Student: The target is a CDI immunity protein domain-containing protein from Bacillales.

Target sequence: MEDKERKLIKYFYHHMGDSNFLRILKSYAKGEGYGTEYARFLFADYYEEWEEDYFGKEGIAYYFDRPAVEEDEEIILDYPTFFRYLKEDCLGYLEKYPQDQSEVEVQLERIKKRFNIQEL

Starting binder sequence: SPRRSPRAERIYEALSRTKLMRSLRRQAARKGLEGYLARSVDYIIESHSDYLAILAALRALLREIRAA

The predicted pose of the binder on its target:
Amino acid sequence: MEDKERKLIKYFYHHMGDSNFLRILKSYAKGEGYGTEYARFLFADYYEEWEEDYFGKEGIAYYFDRPAVEEDEEIILDYPTFFRYLKEDCLGYLEKYPQDQSEVEVQLERIKKRFNIQEL
Amino acid sequence: SPRRSPRAERIYEALSRTKLMRSLRRQAARKGLEGYLARSVDYIIESHSDYLAILAALRALLREIRAA
Repeated sequence: MEDKERKLIKYFYHHMGDSNFLRILKSYAKGEGYGTEYARFLFADYYEEWEEDYFGKEGIAYYFDRPAVEEDEEIILDYPTFFRYLKEDCLGYLEKYPQDQSEVEVQLERIKKRFNIQEL
Repeated sequence: SPRRSPRAERIYEALSRTKLMRSLRRQAARKGLEGYLARSVDYIIESHSDYLAILAALRALLREIRAA
């Protein structure tokens, strides 16, 4: 597994900007997609099985489109990996905005519960 | 077709590379609805400010064309 996947997920938060970070957490907790034509995420239940974009019953897909990246990229994560990366990015956010710790913790618990995530 | 705004051109370019748009084009061709598709896509792009709303509307259009 190379570093590229993690770098692209970090880029998603950079692209969206800090002002959207809490909105993204709320979207995760609701199981709803969010983003732009350049970078966005969608959960598995957005798709029906007959659709070409269907990637399974569970998981989250991140899409990155040109020209924000050199070539269009797609990252599909299972929920444990998604949550592991998210906790790391939450730590980064909270270093800059420690006043948001309670809100971040609330949303992380909602996300963990929604996706039945067992921490490793 | 009419000249698009810079925003519409950007979104049309992004959509042109998606599996969703390929599916739409294939189904429209099978049903003889290429003109309807072209007009519908233009309308949807101009009617929504949010990209995910555009995608949702296009998915609804795909369901409609498949059922036609």

Tutor: Every structure and binding outcome here comes from computation, with no experimental measurement behind it.

Student: What does K to R at binder position 19 do?

Tutor: It is expected to enhance affinity. In helix 2, K19 lies against the target's E52 and D53. Arginine stays there and adds salt bridges to D53 and E74, probably because its broad, charged tip can span neighbouring acids. This design becomes the parent sequence.

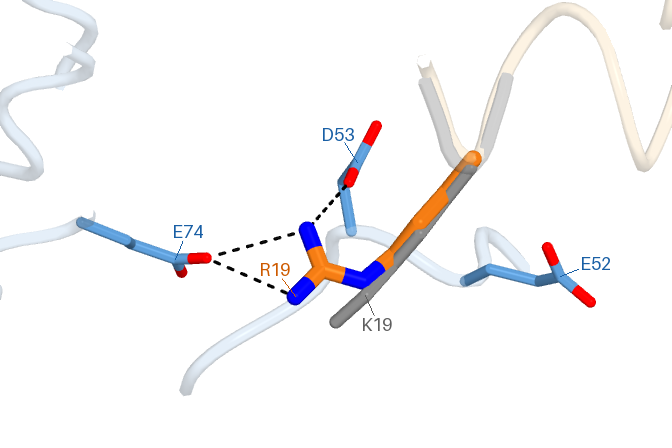
K to R at position 19 near target E52, D53 and E74, with the old side chain gray, the new one orange and target residues blue. Throughout, dashed lines are the polar contacts of just the one model drawn; some don't hold up in repeat predictions, and the text doesn't count them.

Student: What about S to F at position 23 with Y to F at position 51?

Tutor: The pair is expected to reduce affinity sharply, and is dropped. In the parent sequence, S23 hydrogen-bonds to target E52, while Y51 in helix 4 rests against target T36, E37 and R40. The variant cannot be placed reliably, and this design alone cannot separate the two changes.

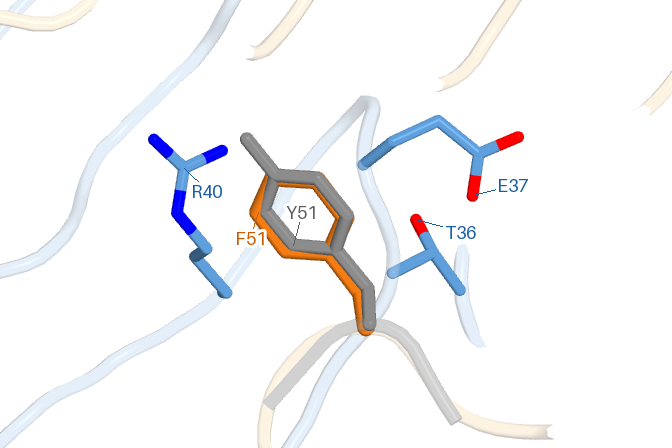
Y to F at position 51, with target T36, E37 and R40.

Student: And R to F at position 59?

Tutor: Expect a large reduction in affinity, again with no dependable binding arrangement. R59, in helix 4, lies against target Y46, hydrogen-bonds to its backbone and forms a salt bridge with target E51. Phenylalanine can make neither polar interaction, which plausibly explains the loss. Arginine stays.

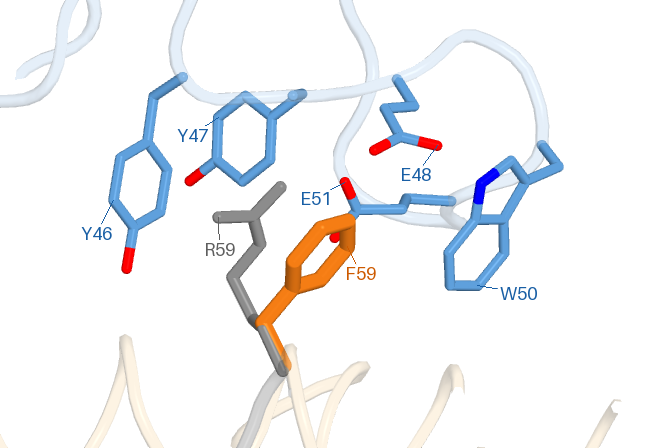
R to F at position 59, with the variant laid onto the earlier design's pose beside target Y46, Y47, E48, W50 and E51.

Student: How does A to K at position 14 fare alongside Q to Y at position 27?

Tutor: Together they are expected to enhance affinity, and both enter the parent sequence. A14, in helix 1, only grazes target E37 and D65. Lysine reaches both, hydrogen-bonding to the E37 backbone and forming a salt bridge with D65, though it nears the target's positive R40. Some contacts of binder R10, R17 and Y51 fade. Neither residue at position 27 holds a lasting contact, but the credit cannot be divided between the changes.

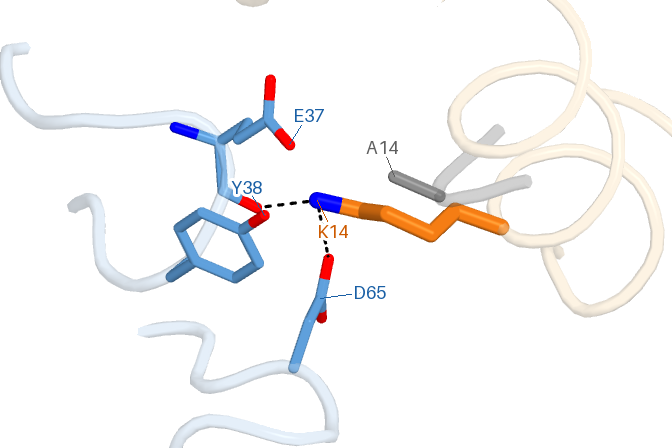
A to K at position 14, with target E37, Y38 and D65.

Student: What happens with S to Q at position 23?

Tutor: Enhanced affinity is expected. Serine hydrogen-bonds to target E52, whereas the longer glutamine bonds to the backbone of target W50 and E52 and nestles against E51 and E52. Binder Y27, also in helix 2, now meets W50. An amide with this reach seems to suit the loop's exposed backbone, and Q23 is carried forward.

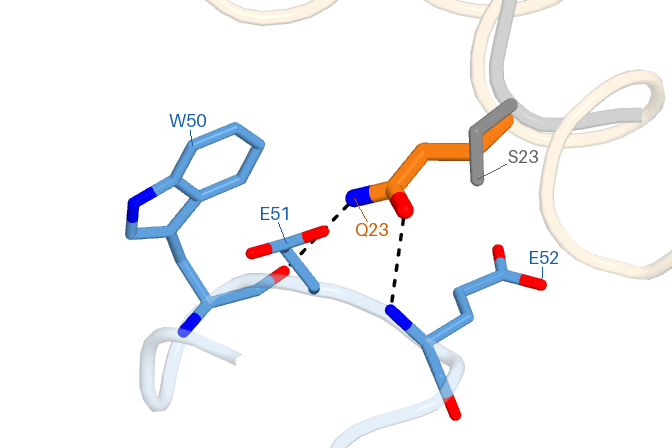
S to Q at position 23, with target W50, E51 and E52.

Student: And Y to F at position 51 by itself?

Tutor: Affinity is expected to stay about the same, so tyrosine remains. Either ring sits against target E37 and R40, suggesting that the hydroxyl adds little. That points to F23 as the likelier problem in the earlier pair, although the parent sequence has since changed.

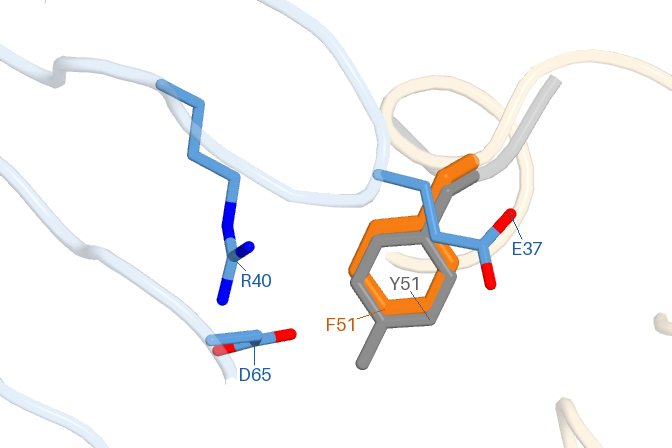
Y to F at position 51, with target E37, R40 and D65.

Student: What does R to W at position 66 do?

Tutor: This is expected to reduce affinity and is not kept. Near the end of helix 4, both side chains touch target W50. Binder E13 gains a salt bridge to the target's own R66, while binder Y51 loses touch with target R40. Arginine may suit W50 because a positive charge can attract an aromatic ring.

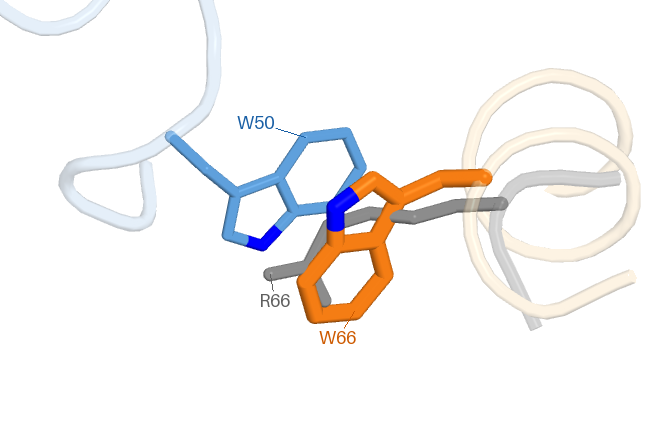
R to W at binder position 66, with target W50.

Student: How about K to N at position 14?

Tutor: Little change in affinity is expected, and lysine stays. In the parent sequence, K14 forms salt bridges with target E37 and D65. Asparagine gives up lysine's contacts but hydrogen-bonds to the backbone of target R66, while binder R10, Y51 and A56 gain contacts with target Y38, T36 and Y46, respectively. These may compensate, so a charge here appears optional.

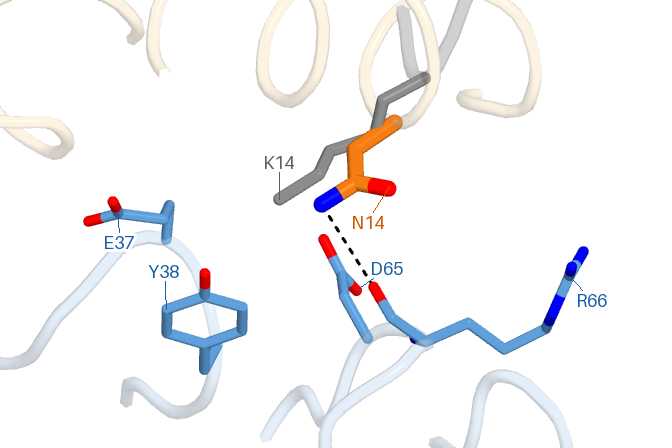
K to N at position 14, with target E37, Y38, D65 and R66.

Student: What follows from Y to L at position 51?

Tutor: The change is expected to reduce affinity, so it is set aside. Leucine still touches target E37 but no longer R40. Binder K14 also trades its E37 salt bridge for a hydrogen bond to the backbone of target R66. A flat ring probably fills this site better than a branched side chain.

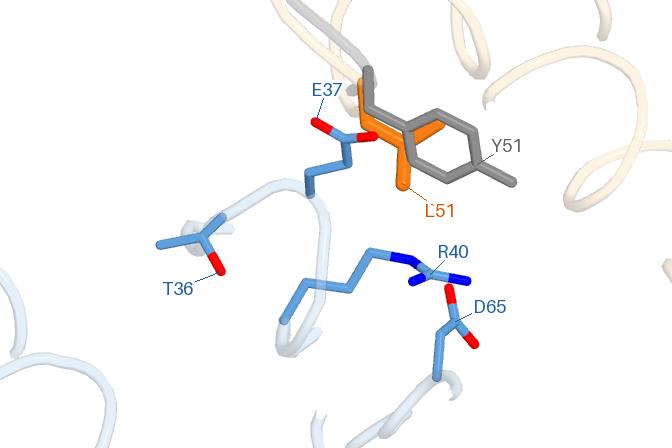
Y to L at position 51, with target T36, E37, R40 and D65.

Student: And R to N at position 66?

Tutor: Reduced affinity is expected, and the parent sequence stands. Asparagine touches target W50 just as arginine does, so the contacts alone do not explain the drop. Losing the positive charge may matter.

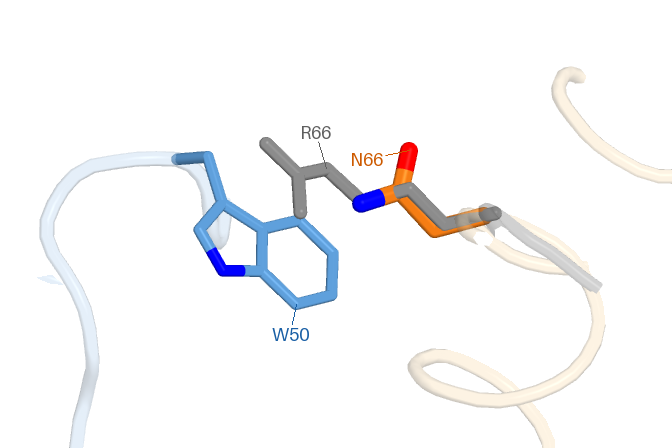
R to N at binder position 66, with target W50.

Student: What about R to K at position 17?

Tutor: It is expected to leave affinity essentially unchanged, and is not adopted. R17, in helix 1, forms a salt bridge with target D72, while lysine finds no lasting partner. Binder Y51 also loses contact with target R40. Neither contact seems decisive on its own.

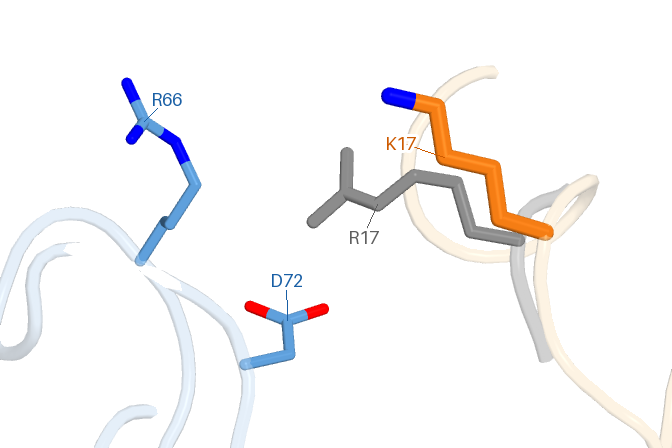
R to K at position 17, with target R66 and D72.

Student: How does R to A at position 30 do with R to F at position 59?

Tutor: A steep reduction in affinity is expected, and neither change is kept. The binder shifts on the target. R30, in helix 2, has no persistent contact, and alanine just brushes target M1. F59 leaves the Y46 and E51 site and only skims target F55, E58 and I76. The position 59 change is already damaging alone, so it could account for this.

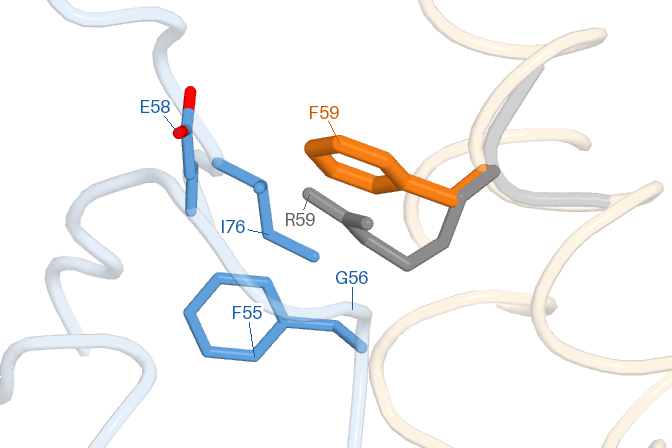
R to F at position 59, with the old binder laid onto the new pose beside target F55, G56, E58 and I76.

Student: What about L to N at position 62 with R to G at position 63?

Tutor: These are expected to reduce affinity, and both are discarded. L62 and R63, in helix 4, lie against target W50. Asparagine keeps contact, glycine hardly reaches it, and binder Y51 loses target R40. Poorer cover of W50 or a helix loosened by glycine could be responsible, but neither change is isolated.

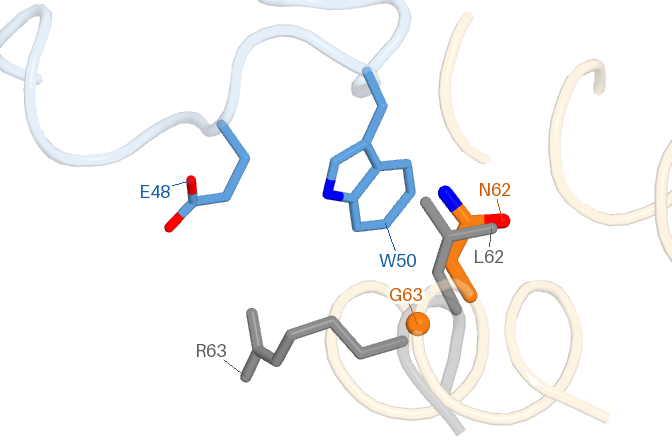
L to N at position 62 and R to G at position 63, with target E48 and W50.

Student: And R to F at position 66?

Tutor: Affinity is expected to be reduced, so arginine remains. Phenylalanine keeps the contact with target W50, while binder Y51 slips from target R40. Tryptophan, asparagine and phenylalanine all remove a positive charge facing an acidic target, which may be their shared weakness.

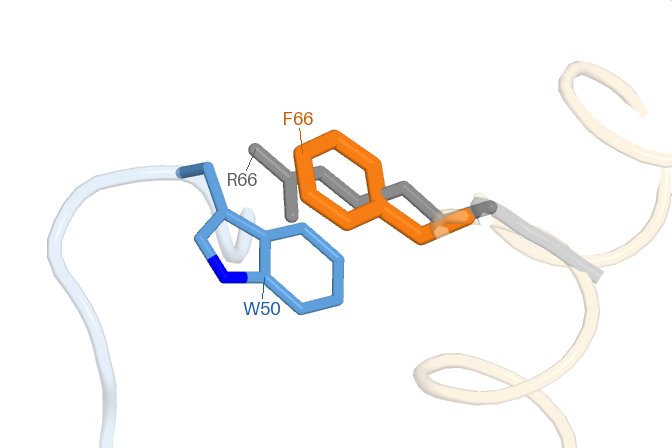
R to F at binder position 66, with target W50.

Student: What comes of R to Q at position 19 with Y to H at position 51?

Tutor: They are expected to reduce affinity greatly and are not retained. No trustworthy complex emerges. Glutamine lacks the charge for R19's salt bridges to target D53 and E74, and histidine offers E37 and R40 a smaller, more polar ring. Either or both could be at fault.

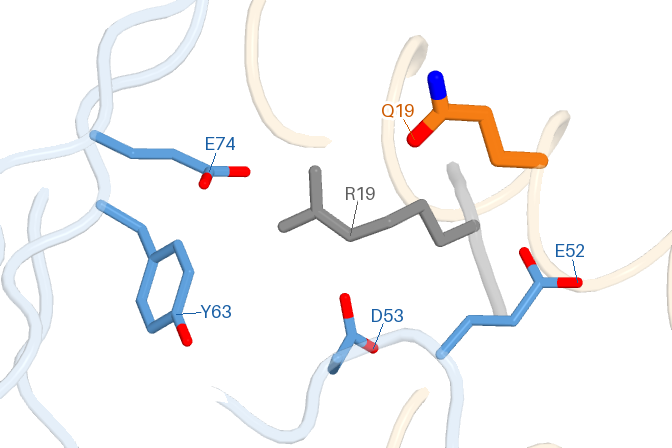
R to Q at position 19, with the variant laid onto the earlier design's pose beside target E52, D53, Y63 and E74.

Student: And Y to N at position 51?

Tutor: Expect affinity to be reduced substantially; tyrosine is kept. Asparagine touches target E37 but not R40. Binder K14 loses its packing and salt bridge with E37, and binder L52 parts from target Y34, although R59 gains a hydrogen bond to target Y46. A small polar residue seems unable to support this patch as a ring does.

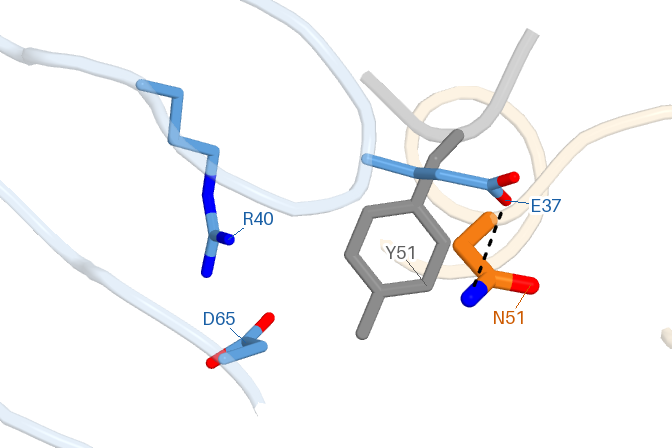
Y to N at position 51, with target E37, R40 and D65.

Student: Which design is best overall?

Tutor: The one carrying A to K at position 14, K to R at position 19, S to Q at position 23 and Q to Y at position 27. Its interface is modelled with confidence, and it is expected to enhance affinity greatly over the start.

Final sequence: SPRRSPRAERIYEKLSRTRLMRQLRRYAARKGLEGYLARSVDYIIESHSDYLAILAALRALLREIRAA

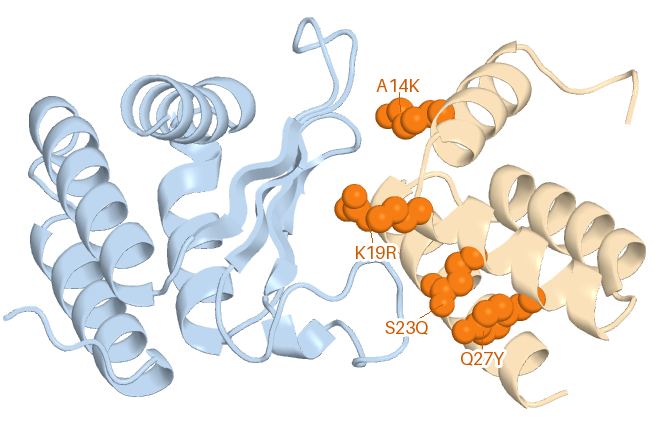
The whole final complex, with the target pale blue, the binder pale orange and side chains that differ from the start as orange spheres.

Student: What does this target want from a binder?

Tutor: The predictions favor positive and polar side chains facing its acidic loops: arginine at binder position 19 for target D53 and E74, arginine at 59 for Y46 and E51, and glutamine at 23 for the backbone of W50 and E52. Position 51 is best filled by tyrosine or phenylalanine against target E37 and R40. Binder Y27, L62, R63 and R66 surround target W50, with arginine preferred at 66. Positions 14 and 17 are more forgiving, accepting asparagine and lysine respectively.

They disfavor phenylalanine at 59, leucine and especially asparagine at 51, and the neutral replacements tried at 66. On weaker evidence from paired changes, avoid phenylalanine at 23, asparagine at 62 with glycine at 63, and glutamine at 19 with histidine at 51.